# Reshaping a nanobody interface against a HicA family toxin

The target was a bacterial HicA family toxin from a type II toxin-antitoxin system: MAKIPAFSSKDLEKALHNLGFTVDKSKGKGGHYKAKCPAEIVLQPGQKSFIIIPHTKEIYENLRNKILKEVKNFRFTEEQFLEALKK

The starting binder was a 121-residue nanobody: EVQLVESGGGLVQPGGSLRLSCAASGSTSSFIFMAWYRQAPGKGRELVAGIFGVGRTVYADSVKGRFTISRDNAKNTLYLQMNSLRPEDTAVYYCAFRDSSDRYRRDFRYWGQGTLVTVSS

Predicted complex (target, then binder):
């Protein structure tokens, strides 16, 4: 069961920055952005190097859970993501 | 403005240990990522170990199991415990900090001047 509180796209952008991601607003057509993973994290073969920041005012539970799973694929814990959201 | 000062380098025999310190002064800001890099003669600067503000650590494969990065947030100090040192670890070691003020750029804004580690018989 996900323990992640509701958060906006703006909250997500800030949280990902606090995890060391860099937001690249130059690549988003239609207003969504990519947060590129920290260069210091070694990716698995075939692993994408970014997380999509959705182009919505509200991020519903299904998408919040998907985003948490993506953050964990970069080997951050749920607790670390929650801490990053609080900042 | 933040100033970084490394210490703890020196000459040590293979198999020995050293503990590097990096003291940050001039800021009370939160740091997103704090890292040790090293540069051997004739080579580029490479990541040795890093610790994110949320506590996630990363290590170069060549040092995993031998080096441990840690920090003391109260003292704004980053440490690198280096055990089982090898001649290949010989390099100038630099600390680098990235703070929370730069959301769109991730170049390190703050670098120390370096501390030399020599591992030789």

Numbering runs sequentially along each chain, without an antibody scheme. All structures and outcomes here were computed from models of the interface, and none was measured.

The site spanned the target's helical residues H17, L19 and Q80 and its loop residues P38, E40, I41, R75 and F76. The binder's CDR2 covered a largely nonpolar patch around target L19, I41 and F76, while CDR1 and CDR3 reached target H17 and E40. Each step applied swaps to the current lead, the best design so far, and was judged against it.

## 1. CDR3

R103->W + Y104->F left predicted binding about the same, so the starting design remained the lead. Binder W103 lost the arginine's backbone hydrogen bond to target H17 but lay against both H17 and E13. Binder F104 only grazed target T22 and V23, whereas tyrosine had rested on V23. The gains and losses may have cancelled.

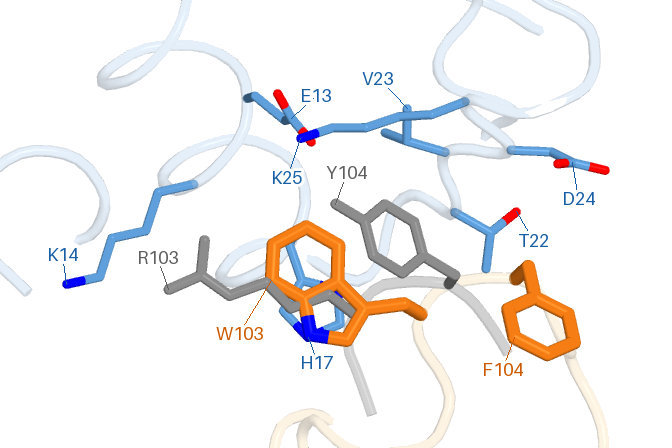
R103->W + Y104->F near target E13, H17, T22 and V23, with old side chains gray, new ones orange and target residues blue. In every panel, a dashed line is a polar contact in that particular model; the discussion ignores those that don't recur across predictions.

## 2. CDR2 and CDR3

F52->H + R56->K + R98->M was predicted to bind far more weakly. Binder F52 had covered target P38 and I41, R56 had hydrogen-bonded to the target's F74 backbone, and R98 had formed a salt bridge with target E40. Histidine is more polar than phenylalanine, and methionine cannot pair with an acid. With no reliable placement for the variant, however, any explanation was tentative.

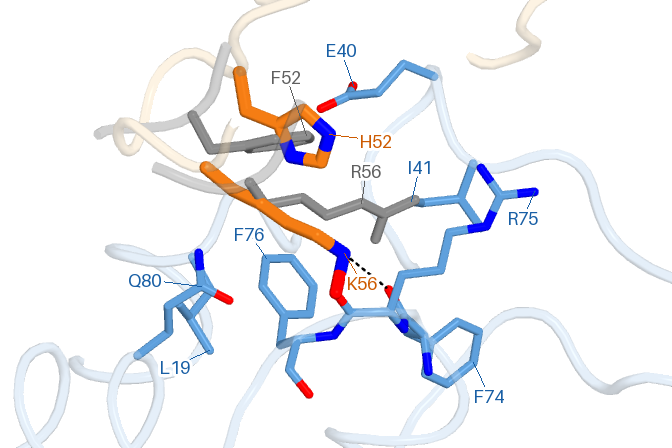
R56->K + F52->H beside target L19, I41, F74 and F76.

## 3. All three CDRs

The model rated I32->Y + R56->Q + D102->L much less likely to bind and could not dock it convincingly. Binder I32 had leaned on target H17, which D102 only brushed. Tyrosine may have crowded that spot, or glutamine may have covered target I41, R75 and F76 less well than arginine.

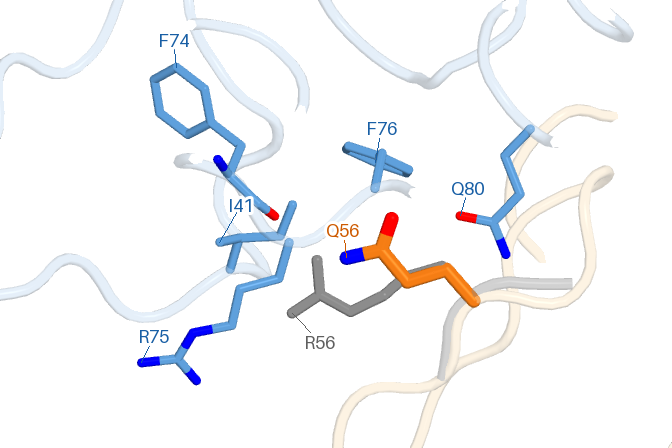
R56->Q laid onto the earlier pose, near target I41, F74, R75 and F76.

## 4. CDR2 and CDR3

F52->T + S100->G + F108->N was computed to be strongly unfavorable, leaving the binder's position uncertain. Threonine removed the ring that had met target P38 and I41, a plausible cost. Glycine could still have made binder S100's backbone hydrogen bond to target H17, but may have loosened the loop. Binder F108 had scarcely reached target E40.

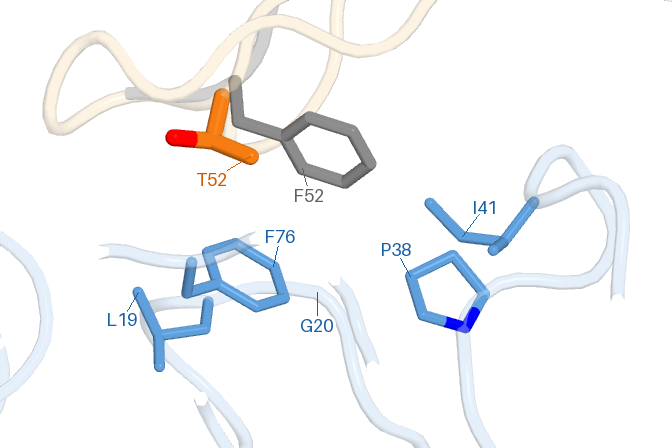
F52->T facing target L19, P38, I41 and F76.

## 5. CDR1 and CDR2

With F33->D + G55->Y + R56->K, predicted binding fell sharply and no dependable complex emerged. Binder F33 had rested against target E40, so aspartate risked placing two negative charges together. Tyrosine added bulk where binder G55 skimmed target Q80, and lysine kept a positive charge near target R75.

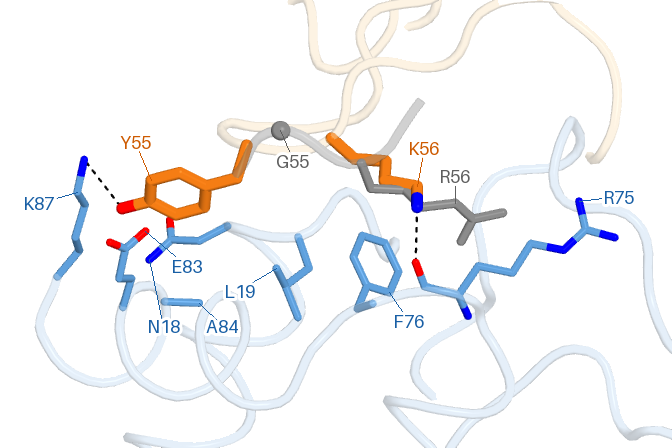
R56->K + G55->Y near target L19, R75, F76 and E83.

## 6. CDR2 and CDR3

F52->W + R103->K + F108->Y was predicted to bind more tightly and became the current lead. Binder W52 kept the contacts with target P38 and I41, spread onto L19 and F76, and hydrogen-bonded to the L19 backbone. Tryptophan offers both a broad nonpolar face and an NH donor, which suits a greasy patch edged by exposed backbone.

Binder Y108 added a hydrogen bond to target E40, which phenylalanine, lacking a hydroxyl, could not make. Binder K103 preserved the contacts with target H17, and V54 gained one with target E83. Both aromatic swaps plausibly helped, but neither was tested alone.

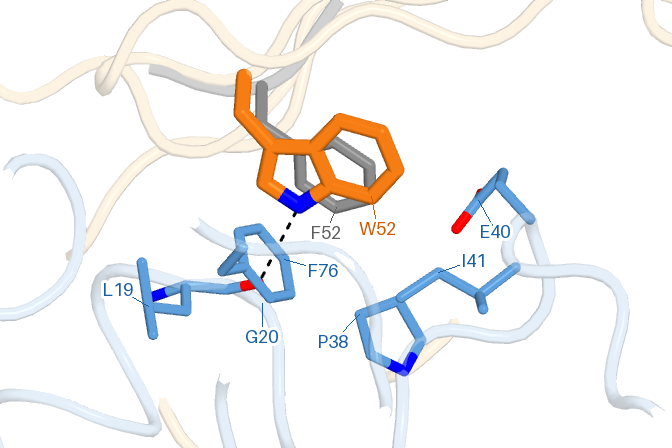
F52->W among target L19, P38, I41 and F76.

## 7. CDR1 and CDR3

I32->N + Y108->F proved unfavorable in the calculation. Binder I32 had lain against target H17 and N18; asparagine kept the N18 contact and hydrogen-bonded to the H17 backbone. Binder F108 gave up the hydrogen bond to target E40. The new bond apparently did not repay the lost packing and hydroxyl.

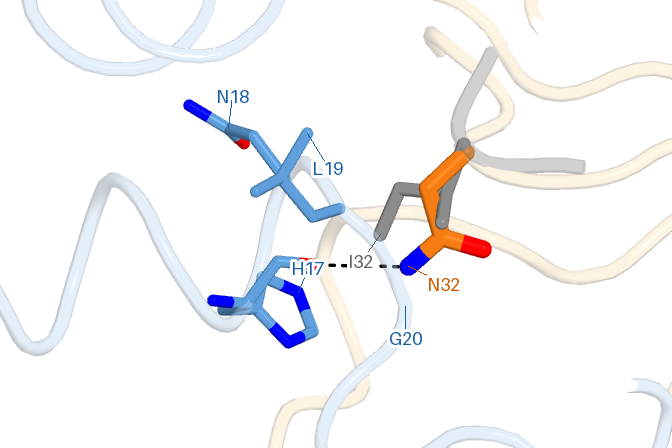
I32->N beside target H17 and N18.

## 8. CDR2 and CDR3

V54->G + Y108->L made binding far less likely, by the model, which settled on no clear arrangement. Glycine removed the binder side chain that had nestled against target L19, Q80 and E83, probably leaving a gap. Leucine could not reproduce binder Y108's hydrogen bond to target E40.

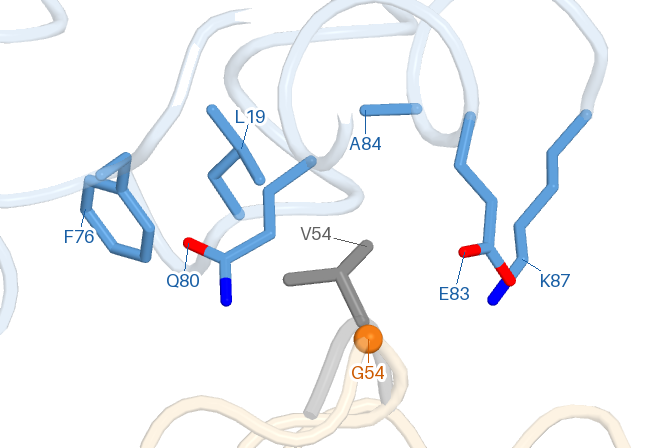
V54->G laid onto the earlier pose, near target L19, Q80 and E83.

## 9. CDR2 and CDR3

Much weaker binding was predicted for W52->M + R56->W + Y104->W, whose placement was unreliable. Methionine lacked the flat ring and NH that binder W52 had presented to target L19. The new tryptophans may also have been too bulky where binder R56 had met target F76 and Y104 had met target V23.

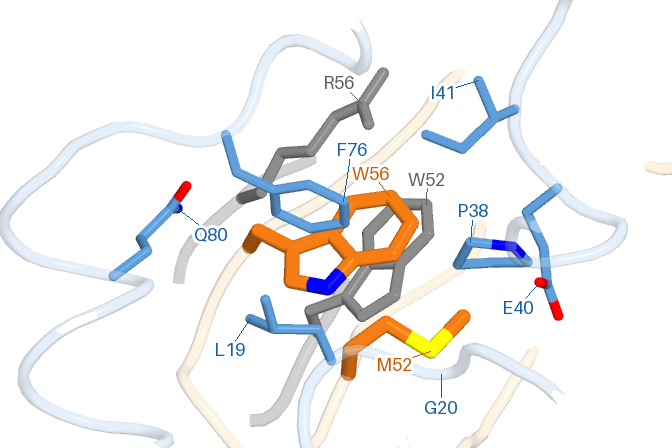
R56->W + W52->M near target L19, P38, I41 and F76.

## 10. CDR1 and CDR3

I32->S + Y108->L was computed to be highly unfavorable and yielded no trustworthy pose. Serine offered less surface to target H17 and N18, and leucine again removed the hydroxyl that bonded to target E40. Step 8 shared Y108->L, casting suspicion on that swap without isolating it.

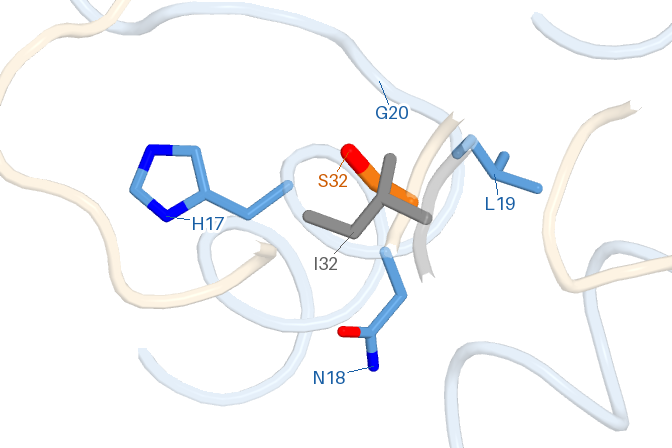
I32->S next to target H17 and N18.

## 11. CDR2 and CDR3

For W52->K + G53->S + D102->Y, the modelled chance of binding dropped steeply, and no firm pose was found. Lysine put a charge where binder W52 had covered target L19, I41 and F76, a likely penalty. Binder G53 had made only glancing contact with target E83 and K87, as had D102 with target H17.

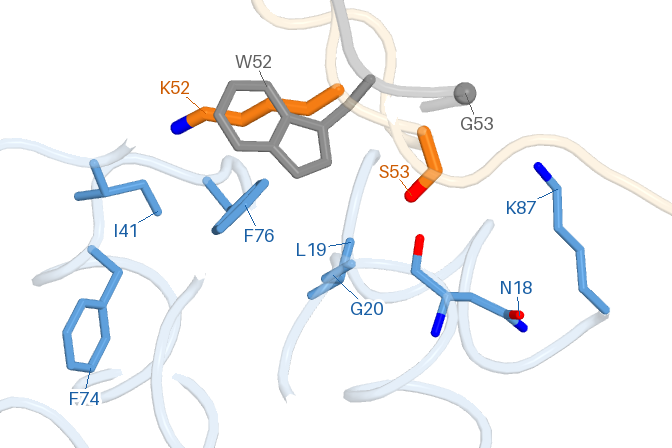
W52->K + G53->S laid onto the earlier pose, near target L19, I41, F76 and K87.

## 12. CDR2 and CDR3

R56->L + D102->Y was predicted to bind more tightly and took over as the current lead. Binder L56 stayed against target R75 and F76, giving up the I41 contact and the F74 backbone bond but removing a positive charge near R75. Binder Y102 lay along target E13, K14 and H17, hydrogen-bonding to E13 and, through backbone, to H17. Its ring could cover helix surface that aspartate had hardly reached. Since step 11 also contained Y102, that loss probably arose from the accompanying swaps.

The pose shifted as well. Binder framework residue Y37 gained a hydrogen bond to target E40, W52 also reached E40, and V54 formed a backbone bond with target Q80. Binder R98 lost its salt bridge to target E40, while I32 lost its packing on target H17 and S100 its backbone bond to that residue.

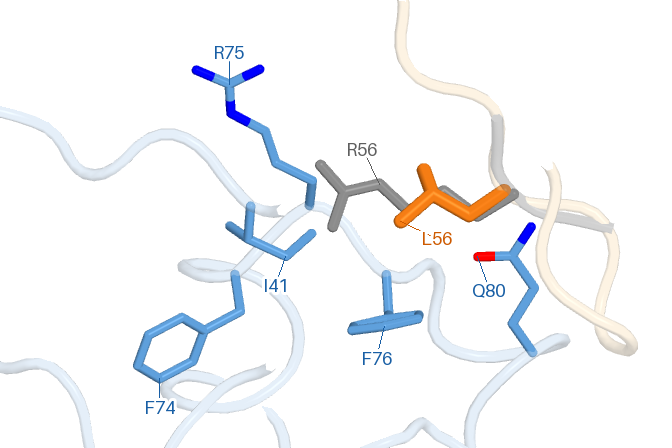
R56->L near target I41, F74, R75 and F76.

## 13. CDR2 and CDR3

G55->K + S100->T was far less likely to bind in the model, which could not position it with confidence. Binder S100 had touched and hydrogen-bonded to target H17. Threonine kept a hydroxyl, so the old contacts did not readily explain the loss. Its extra methyl may have crowded H17, or the CDR2 turn near target Q80 may have needed glycine's flexibility.

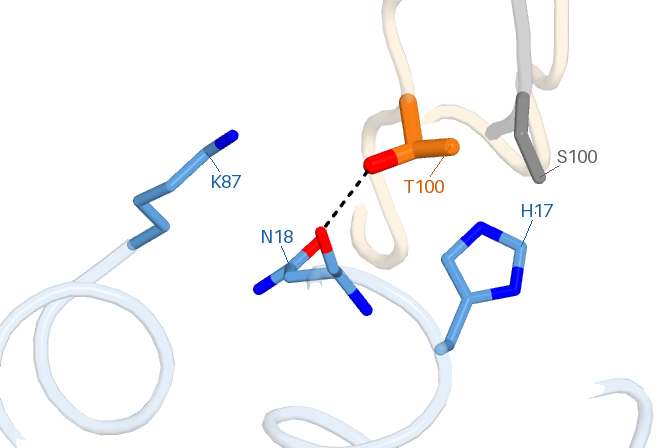
S100->T beside target H17 and N18.

## 14. CDR1 and CDR3

I32->R + Y102->Q brought a large drop in predicted affinity, with no credible docking. Binder I32 now only skirted target H17, N18 and G20, and arginine added length and charge there. Glutamine could form hydrogen bonds but lacked the ring that binder Y102 had laid along the target helix.

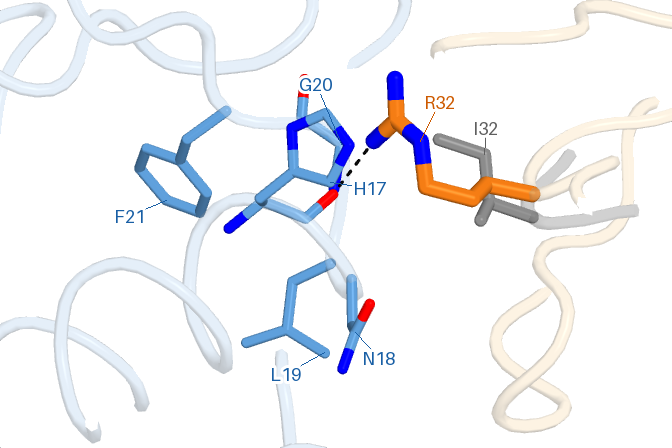
I32->R near target H17, N18 and G20.

## 15. CDR3

S101->Q + Y102->N was expected to bind more weakly. Binder Q101 made no lasting target contact, where serine had grazed target H17. Binder N102 kept only a faint touch on H17, losing tyrosine's grip on target E13 and K14. Binder S100 also lost its hydrogen bond to H17, although I32 regained contact there. CDR3 seemed to have loosened from the helix.

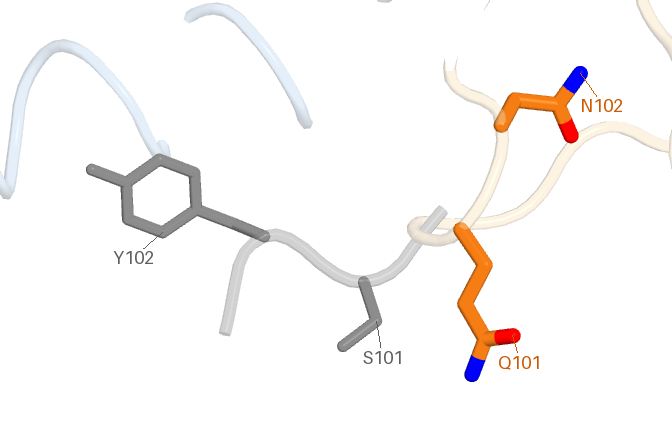
Y102->N + S101->Q, with the old binder laid onto the new pose and no target residue close enough to draw.

## 16. CDR1

The calculation strongly disfavored I32->Q + F33->K and gave no well-defined complex. Binder I32 had contributed little direct contact, while F33 had pressed against target E40. Lysine might have paired with that acid, so the result suggested that shape mattered more than charge here, though glutamine could also have been responsible.

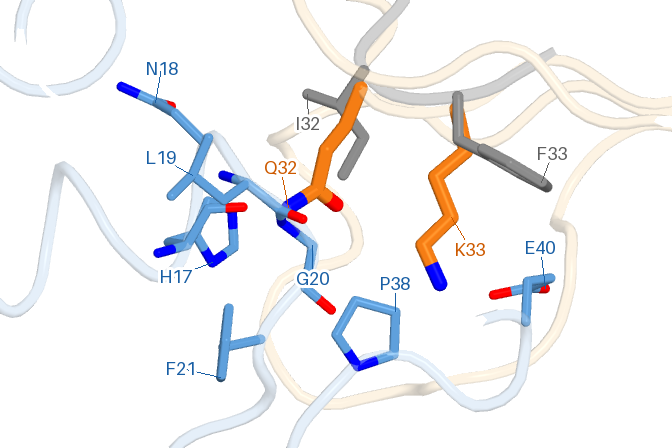
I32->Q + F33->K laid onto the earlier pose, near target H17, N18 and E40.

## 17. CDR2 and CDR3

L56->A + Y102->D weakened predicted binding. Binder A56 still reached target F76 but no longer R75, and D102 made no persistent contact. The pose moved, restoring binder R98's salt bridge and Y108's hydrogen bond to target E40, while Y37 and W52 lost hold of it. Those recovered bonds apparently could not offset the reduced packing.

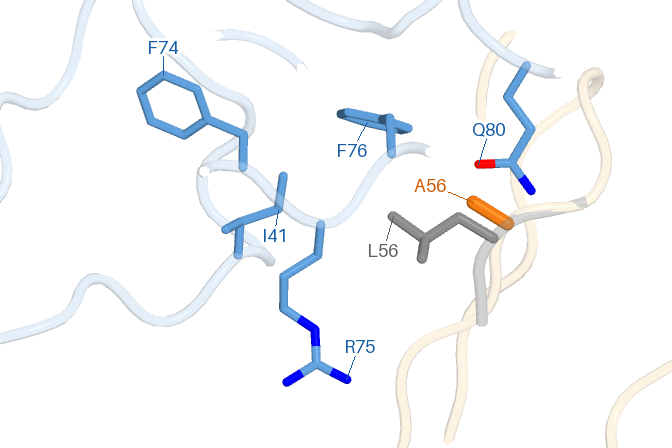
L56->A facing target R75 and F76.

## 18. CDR2 and CDR3

G55->N + Y102->E + R105->H was predicted to bind much more weakly, and its pose remained unresolved. Glutamate replaced binder Y102's ring with a negative charge near target E13. Histidine probably forfeited binder R105's salt bridge to that same acid, even if it eased repulsion from target K25. Asparagine also displaced the CDR2 glycine near target Q80.

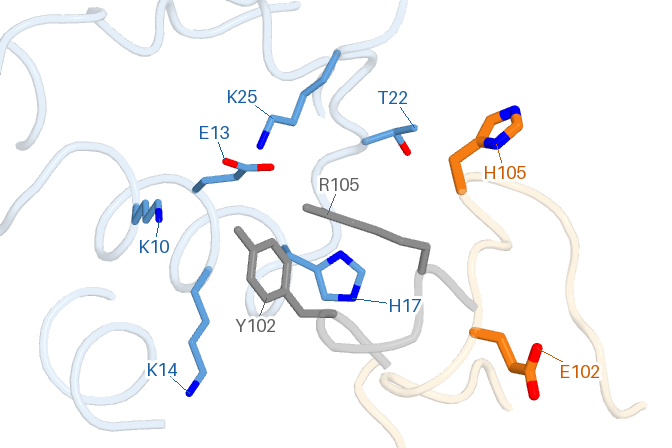
Y102->E + R105->H laid onto the earlier pose, near target E13, K14, H17 and K25.

## The resulting design

The best design came from step 12 and carried F52->W + R56->L + D102->Y + R103->K + F108->Y. It was predicted to bind more tightly than the start, with moderate confidence in its modelled interface.

Its sequence was: EVQLVESGGGLVQPGGSLRLSCAASGSTSSFIFMAWYRQAPGKGRELVAGIWGVGLTVYADSVKGRFTISRDNAKNTLYLQMNSLRPEDTAVYYCAFRDSSYKYRRDYRYWGQGTLVTVSS

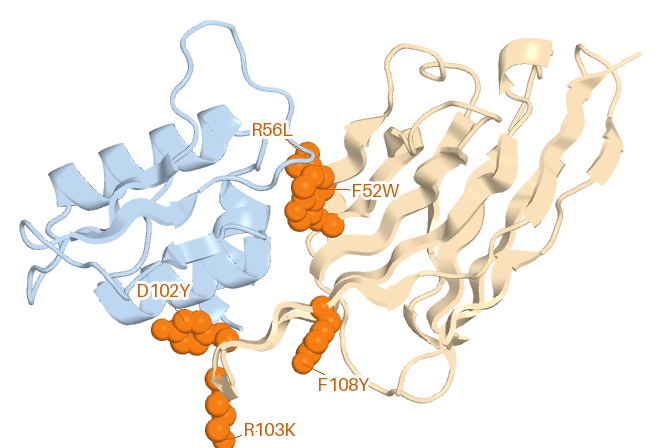
The final complex, with the target pale blue, the binder pale orange and side chains that differ from the start as orange spheres.

## What this target wants

On the target's nonpolar patch around L19, P38, I41 and F76, the predictions favored a broad aromatic with a hydrogen-bond donor at binder position 52, supported by the nonpolar V54 and L56. Along the target's E13, K14 and H17 helix, they favored tyrosine at binder position 102, with S100 bonding to H17 and R105 pairing with E13. Target E40 was held by packing from binder F33, L47 and W52, a hydrogen bond from Y37 and a salt bridge from R109.

The predictions argued against small or charged residues at binder position 52, replacing the ring of F33 or Y102 with a polar side chain, and disturbing I32, G55 or Y108. Because every step combined swaps, these preferences remain inferences from groups of changes.